# A Minibinder for an Archaeal Histidine Phosphatase: Grease Ringed by Charge

The target is a histidine phosphatase superfamily protein from unclassified Archaea, possibly one domain of a longer chain. Its binding site poses a mixed problem. Aromatic and aliphatic side chains offer a greasy surface, but lysines, arginines and acids surround it. A binder has to cover the first without stranding the second.

Target sequence: MSEYKITRWDINDKIPKEGILLIRHGPREGGSFPTRTTPLSEEGRFATLNFGKQWDRHKPNCIVVSPVPRCSETGKLIKKGANWEISIYESNMLGNPGPFMVDLKLFEKTIKCPNHRDLRYYLRRHIEGYDVPGMLHRDLGSRRLLSDLTYFNDRGGLTLAISHDSIIAAILASDGNNAKPWPEPLCGATIRF

Starting binder, 63 residues: MTADEFEEELDKLKEKVNKSGISDEEGEKKIVEFMKKFLDESDDEEDNKKALKIIANFLFLRY

Co-folded model of the target and the binder:
Amino acid sequence: MSEYKITRWDINDKIPKEGILLIRHGPREGGSFPTRTTPLSEEGRFATLNFGKQWDRHKPNCIVVSPVPRCSETGKLIKKGANWEISIYESNMLGNPGPFMVDLKLFEKTIKCPNHRDLRYYLRRHIEGYDVPGMLHRDLGSRRLLSDLTYFNDRGGLTLAISHDSIIAAILASDGNNAKPWPEPLCGATIRF
Amino acid sequence: MTADEFEEELDKLKEKVNKSGISDEEGEKKIVEFMKKFLDESDDEEDNKKALKIIANFLFLRY
Repeated sequence: MSEYKITRWDINDKIPKEGILLIRHGPREGGSFPTRTTPLSEEGRFATLNFGKQWDRHKPNCIVVSPVPRCSETGKLIKKGANWEISIYESNMLGNPGPFMVDLKLFEKTIKCPNHRDLRYYLRRHIEGYDVPGMLHRDLGSRRLLSDLTYFNDRGGLTLAISHDSIIAAILASDGNNAKPWPEPLCGATIRF
Repeated sequence: MTADEFEEELDKLKEKVNKSGISDEEGEKKIVEFMKKFLDESDDEEDNKKALKIIANFLFLRY
């Protein structure tokens, strides 16, 4: 078991030489309620490609992405912009649904509860470190994700991981960071071992 | 209704809500009501399991 140090990272910060750089996918098409297949916007594709083109540090040894198509496309565009010859892997710990859903029957009971809480309430409670029936506690689920990313970083150097804002917010909160504001597109956290 | 049909209809509902100009609160209520209706009416354990994953994705992938 390794201790981790998790630090907020935004696009203006220096890209780390080693560890994990965990970022949210690029800007997506609008609407309050995306589907699993909602793509990156045209502007988002351009911004993501440029993020890769402007990468001026050591290349990552690999990219790991949430299987959600906009995350996969983000990884591909960064790789293309930077002109890397590295592998892209998928992990369900990064999304679809991520590391925090463990008991679907109990989760069903939670969402059917007559107290009429909206789903955002449950997500906020989870990120704040409270138990939500059906979900794995924030800190335990964050450890599941970090263990998975450590596997992809087993050769050292840098691993680039692409996920979703709520998952990254929970990761930040698990190490004492302020989760708010949740990460903007292409922003997130660094994880040092 | 199968889980695949549930996801397809849910996506159609999301598109309708996104274009309608109603508030996010009203839109979420419509979406959650549809989700609960499916879970209440479905008898198939595998369809329910898949639907709950789709609902979990709604929770974690929306923001």

The starting binder is three helices and a short tail. Helix 3 lays Leu59 and Phe60 over the target's Phe107, Leu123 and Met135. Helices 1 and 2 surround the target's Phe33, while Glu7 and Asp40 form salt bridges with the target's Arg36 and Lys112.

All structures and outcomes here are computed by a prediction model; none has been tested in the laboratory. Each design is compared with the parent sequence, the best so far, and replaces it only if it comes out ahead.

## 1. N57L + F60K

Both mutations are in helix 3, and the design comes out far behind in the prediction. In the parent sequence, Asn57 hydrogen-bonds to the target's Asn96, and Phe60 sits among Phe100, Met101, Leu123, His126 and Met135. The model gives no reliable placement for the new side chains. A likely problem is Lys60, which would bring a charge into a greasy pocket, though the pair is not separated.

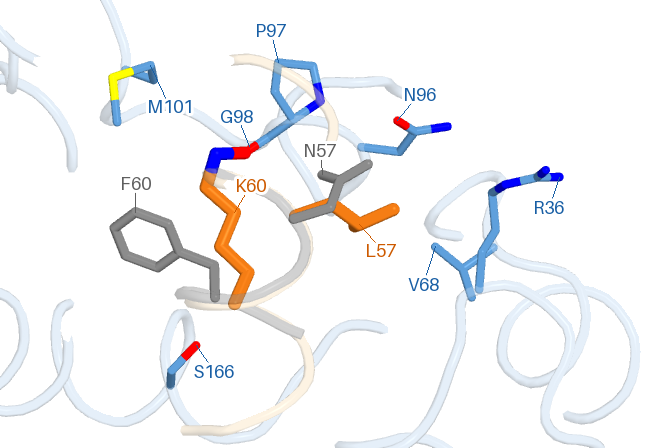
Binder mutations N57L and F60K, old side chains gray and new ones orange, near target residues Asn96, Pro97 and Met101 in blue. In every panel, a dashed line is a polar contact in that particular model; some don't hold up in repeat predictions, and the text doesn't count them.

## 2. K49A + L52W

This helix 3 pair comes out level with the parent sequence, which stays in place. Lys49 has almost no contact to lose. Leu52 touches the target's Leu104 and Glu108; Trp52 reaches Met101, Val102, Asp103 and Leu104 instead. The larger ring gains neighbors but gives up Glu108, and elsewhere Ile55 loses Ile111, which may be why nothing is gained overall.

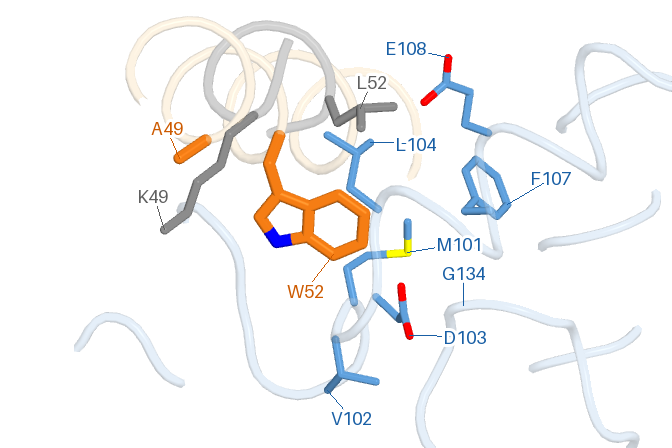
Binder mutations K49A and L52W beside target residues Met101, Leu104 and Glu108.

## 3. K14Y + E28L

Predicted affinity is far lower with these mutations in helices 1 and 2. Lys14 touches the target's Phe33 and hydrogen-bonds to the backbone of Pro34; Tyr14 keeps the packing and adds Thr35, but loses that bond. Glu28 hydrogen-bonds to the backbone of Leu119, while Leu28 only packs, against Phe33, Asp118 and Arg120. Two lost polar contacts are a plausible cause, but the design cannot say which matters more.

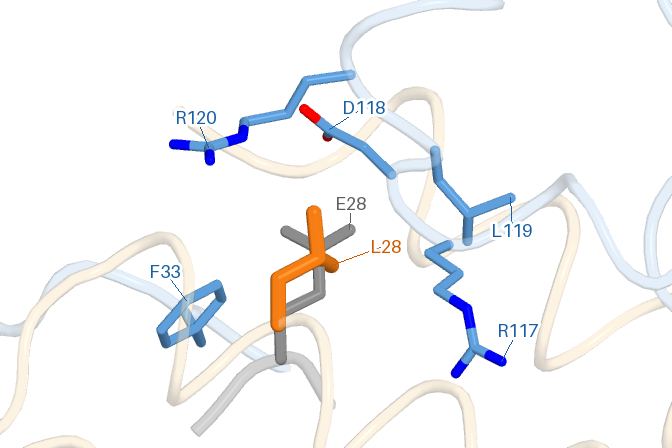
Binder mutation E28L beside target residues Phe33, Asp118, Leu119 and Arg120.

## 4. K36F + K53F

Here the design comes out ahead in the prediction and becomes the new parent sequence. Lys36, in helix 2, only grazes the target, and Lys53, in helix 3, has no steady contact. Phe36 packs against Ile111 and Lys112, and Phe53 against Asn96 and Pro97. Two idle side chains become two hydrophobic contacts, a reasonable explanation for the gain, although their shares are unknown.

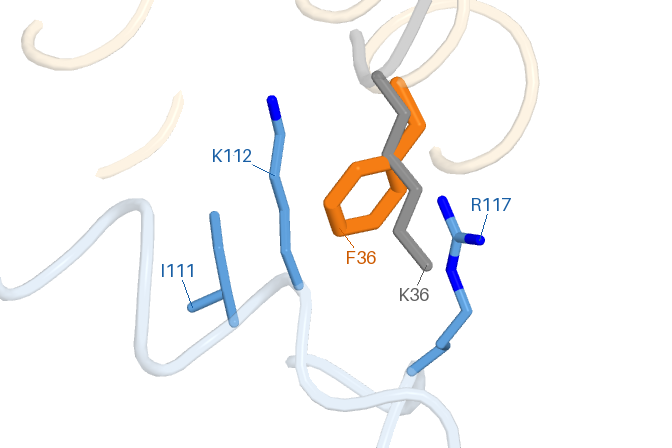
Binder mutation K36F beside target residues Ile111, Lys112 and Arg117.

## 5. L52V + F53N + Y63F

The combination is computed to be unfavorable, and the parent sequence stays. In helix 3, Val52 swaps the target's Glu108 for Met101, while Asn53 keeps Pro97 but loses Asn96. In the tail, Phe63 packs on Arg120 and Trp182. Since residue 63 gains contacts, the smaller or more polar side chains in helix 3 are the likelier weakness.

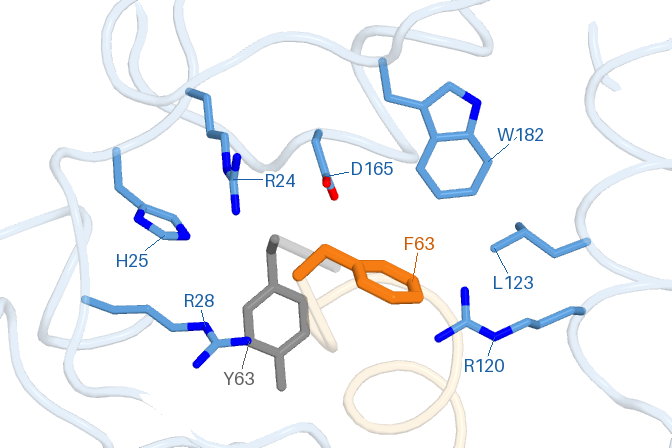
Binder mutation Y63F in the tail, near target residues His25, Arg120 and Trp182.

## 6. L39I + E45R + A56L

This design falls behind the parent sequence. Ile39, in helix 2, keeps its contact with the target's Lys112. In helix 3, Leu56 adds Pro97 and Phe107 to the Met101 contact of Ala56, yet Arg45 loses the salt bridge that Glu45 makes with Lys105. Reversing a charge beside a lysine is the clearest liability, and the extra packing from Leu56 does not make up for the whole set.

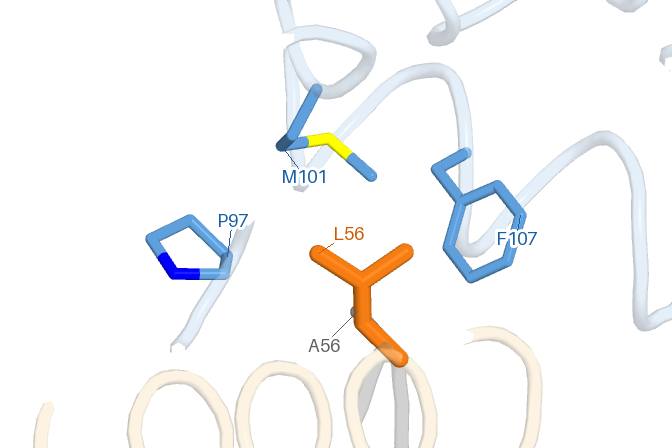
Binder mutation A56L beside target residues Pro97, Met101 and Phe107.

## 7. D24L + F36Y + D40P

Predicted affinity is lower with these three helix 2 mutations. Asp24 gives up its hydrogen bond to the target's Ser32, and Leu24 packs on Phe33 instead. Tyr36 keeps Ile111 but not Lys112. Pro40 loses the salt bridge to Lys112, and proline also tends to disrupt helices. Any of these could contribute.

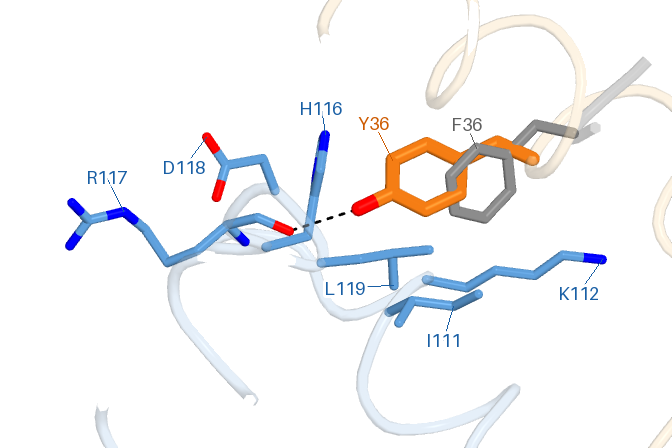
Binder mutation F36Y beside target residues Ile111, Lys112 and Arg117.

## 8. K16R + E25D + N57V + L59F

The four mutations together come out ahead, and the design becomes the parent sequence. Arg16, in helix 1, touches nothing, as Lys16 did. Asp25, in helix 2, gains a salt bridge with the target's Arg120. In helix 3, Val57 trades the hydrogen bond to Asn96 for packing on Arg36, Asn96 and Pro97, and Phe59 adds Tyr122 to the contacts of Leu59 with Phe107, Leu119, Leu123 and Met135. More hydrophobic contact plus one new charge pair fits the result, without assigning credit.

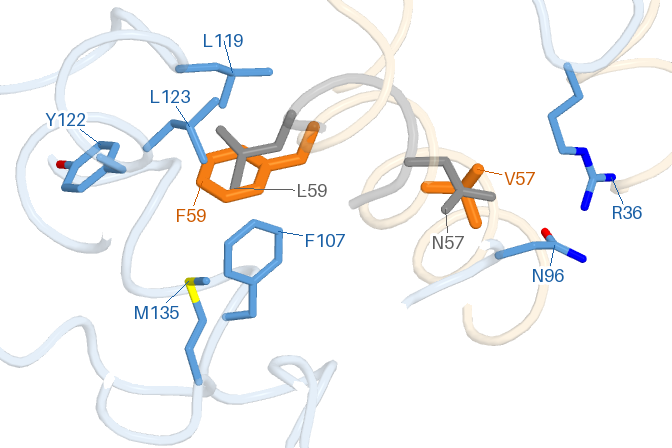
Binder mutations N57V and L59F among target residues Asn96, Phe107, Tyr122 and Met135.

## 9. N18L + E28Q + L39F + F59Y

This set drops far behind in the prediction, with no trustworthy placement of the new side chains. At risk are the hydrogen bonds from Asn18 to the backbone of the target's Ser32 and Phe33, the salt bridge from Glu28 to Arg120, the packing of Leu39 on Glu108 and Lys112, and the greasy surroundings of Phe59. Tyr59 would add a hydroxyl there, but four simultaneous changes leave the cause open.

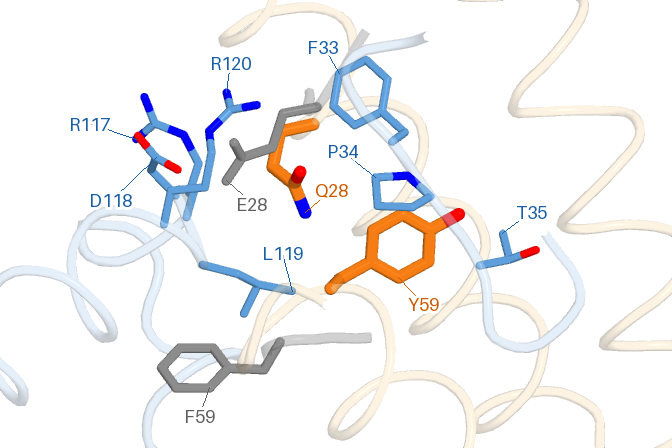
Binder mutations E28Q and F59Y, with target residues Phe33, Asp118, Leu119 and Arg120.

## 10. D24T + F58Y

The result is a tie, so the parent sequence stays. Thr24, in helix 2, only brushes the target's Ser32, where Asp24 hydrogen-bonds. Tyr58, in helix 3, still packs on Leu119 but loses Phe33. These losses would suggest a weaker design, and the contacts do not explain why the prediction holds level.

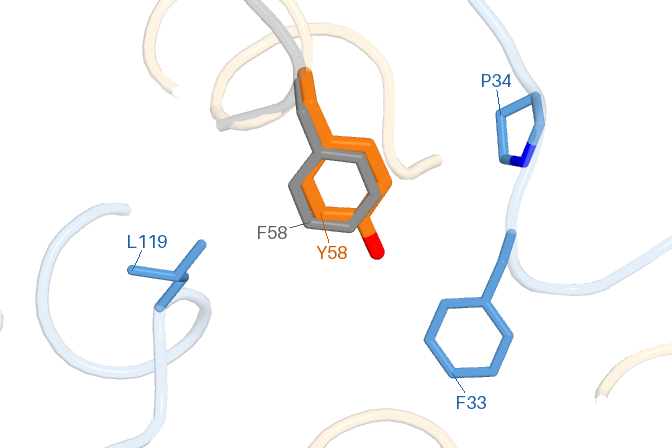
Binder mutation F58Y beside target residues Phe33, Pro34 and Leu119.

## 11. F60M + L61N

Again the prediction shows no real difference. Met60, in helix 3, keeps the target's Phe100 and Leu123 and adds Ile167, though it loses Met101 and Met135. Its neighbor Asn61 stays on His164, gives up Arg36, and hydrogen-bonds to the backbone of Asn96 and Pro97. Methionine is greasy and flexible enough to stand in for phenylalanine here, which may help keep the balance.

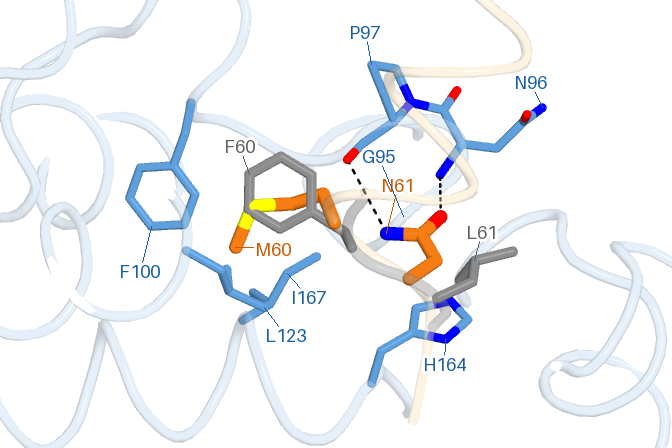
Binder mutations F60M and L61N near target residues Asn96, Phe100, His164 and Ile167.

## 12. K14E + R62K

This pair is computed to be unfavorable. Glu14, in helix 1, still packs on the target's Phe33 and Thr35 but loses the hydrogen bond to the backbone of Pro34. In the tail, Lys62 leaves Ser32 and Phe33 for a salt bridge with Asp165. One new charge pair apparently does not repay the contacts lost around Phe33.

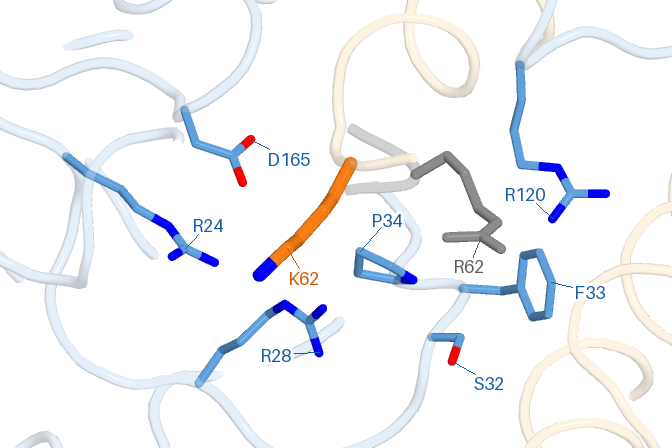
Binder mutation R62K, with target residues Ser32, Phe33, Arg120 and Asp165.

## 13. D11L + D24A

Predicted affinity is far lower. Leu11, in helix 1, touches the target's Thr35 just as Asp11 does. Ala24, in helix 2, is too short and nonpolar to replace the hydrogen bond from Asp24 to Ser32. That loss is the most visible change, but it seems small for so large a drop, and the pair is not separated.

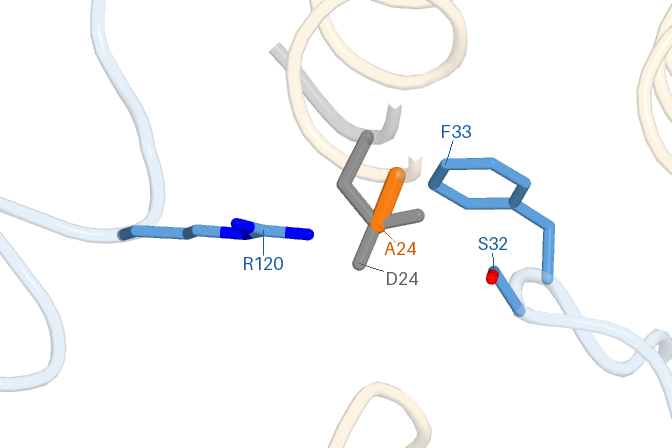
Binder mutation D24A beside target residues Ser32, Phe33 and Arg120.

## 14. L61I + Y63L

The design finishes level with the parent sequence, which is kept. Ile61, at the end of helix 3, holds the same target residues as Leu61, Arg36 and His164. Leu63, in the tail, loses Arg120, Leu123 and Trp182 and barely meets Arg24 and Asp165. The tyrosine's contacts therefore seem to add little in this setting.

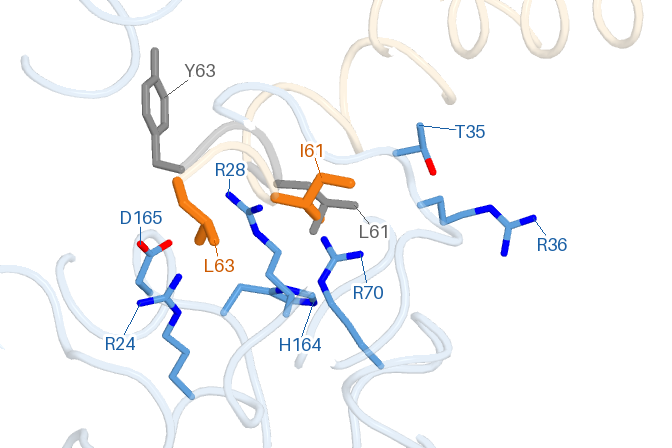
Binder mutations L61I and Y63L, with target residues Arg24, Arg36, His164 and Asp165.

## 15. G27F + E28W + L39Y + F53N

This group comes out far behind, again without a dependable placement. Gly27 and Glu28 lie in helix 2 near the target's Phe33, so Phe27 and Trp28 put two bulky rings where space may be short. Tyr39 alters the contact with Glu108 and Lys112, and Asn53 replaces a phenylalanine that packs on Asn96 and Pro97. The individual effects cannot be untangled.

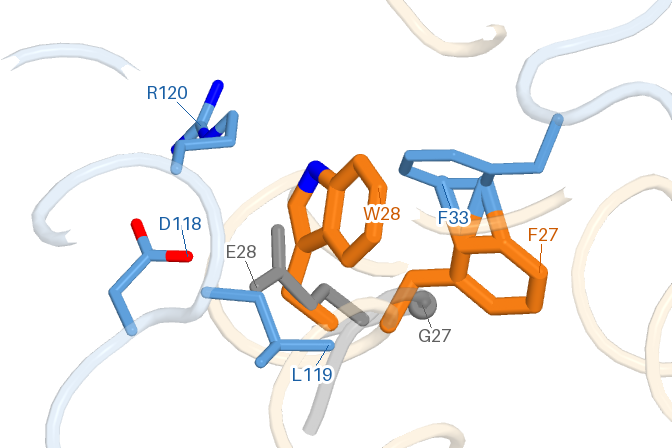
Binder mutations G27F and E28W beside target residues Phe33, Asp118 and Arg120.

## 16. V57S + F59L

With two smaller side chains in helix 3, the design comes out behind. Ser57 hydrogen-bonds to the target's Asn96 but gives up the packing of Val57 on Arg36 and Pro97. Leu59 keeps Phe107, Leu119 and Leu123 while losing Tyr122 and Met135. Reduced hydrophobic contact is the simplest reading.

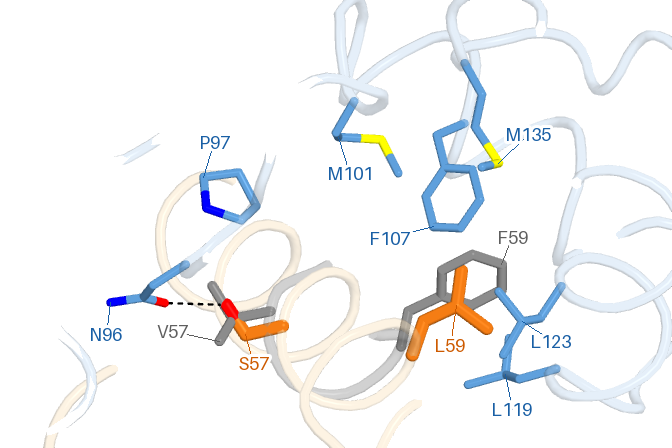
Binder mutations V57S and F59L among target residues Asn96, Phe107, Leu119 and Met135.

## 17. E7N + I31V + F59I

The prediction puts this design far behind its parent sequence. Asn7, in helix 1, has no charge to pair with the target's Arg36. Val31, in helix 2, no longer reaches Phe33, and Ile59, in helix 3, loses Tyr122 and Met135. Three parts of the interface thin out at once, which fits a large drop.

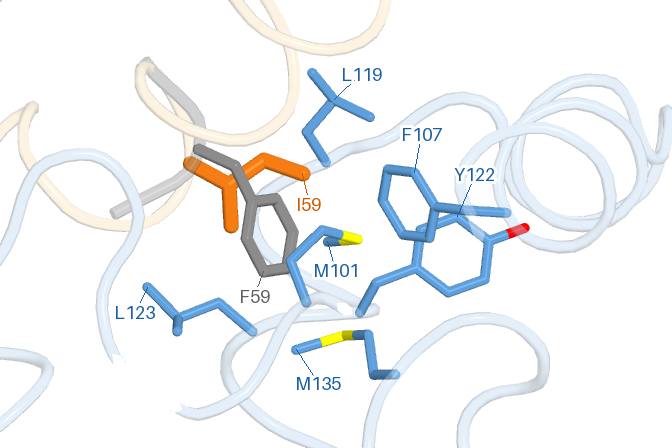
Binder mutation F59I among target residues Phe107, Tyr122, Leu123 and Met135.

## 18. E28L + R62G + Y63L

This design comes out ahead and replaces the parent sequence. Leu28, in helix 2, keeps its packing on the target's Phe33 and Arg120 while removing a negative charge near Asp118, at the cost of the salt bridge to Arg120 and the bond to the backbone of Leu119. Gly62 sheds most of the contacts of Arg62, including its closeness to the like-charged Arg120. Leu63 exchanges Trp182 for Leu119 and keeps Arg120 and Leu123. Relief from like charges may help, but no single mutation can claim the gain.

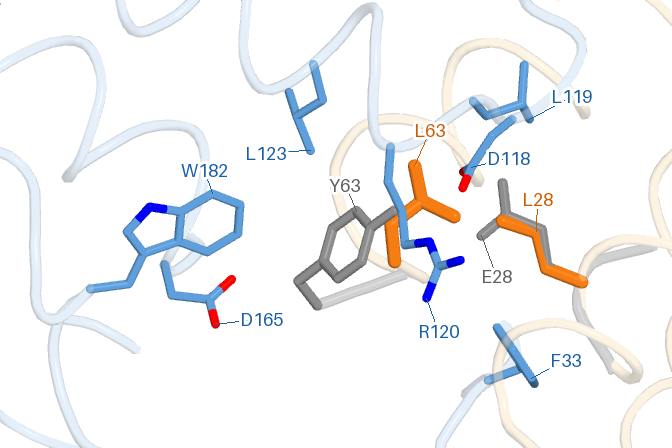
Binder mutations E28L and Y63L, with target residues Phe33, Asp118, Arg120 and Leu123.

The best design overall is this last one, which carries the mutations of designs 4, 8 and 18 and is predicted to be far ahead of the start.

Final binder: MTADEFEEELDKLKERVNKSGISDDEGLKKIVEFMFKFLDESDDEEDNKKALFIIAVFFFLGL

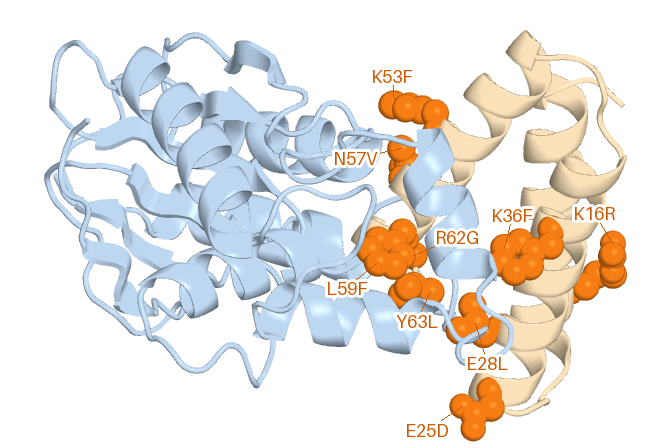
The whole final complex, target in pale blue and binder in pale orange, with side chains that differ from the start as orange spheres.

## What this target wants from a binder

The predictions favor a greasy helix 3. Position 59 faces the target's Phe107, Leu119, Leu123 and Met135, and phenylalanine is the best choice seen: designs with tyrosine, leucine or isoleucine there all fall behind, though always alongside other mutations. Position 60 tolerates phenylalanine or methionine, while lysine appears only in a design that fails badly. Valine at 57 and phenylalanine at 53 suit the surface around Asn96 and Pro97, and phenylalanine at 36 suits Ile111 and Lys112.

Around that core, charge should match. Acids at 7, 25 and 40 pair with the target's Arg36, Arg120 and Lys112, and designs that remove the acid at 7 or 40 do worse. Asparagine at 18 and aspartate at 24 serve the polar edge near Ser32, although threonine at 24 holds level in one pairing.

Some positions depend on their surroundings. Leucine at 28 appears in both a poor design and the best one, and leucine at 63 moves from neutral to part of a gain. What the predictions advise against is charge in the greasy pocket, reversed charge beside Lys105, and trading broad packing for a lone polar contact.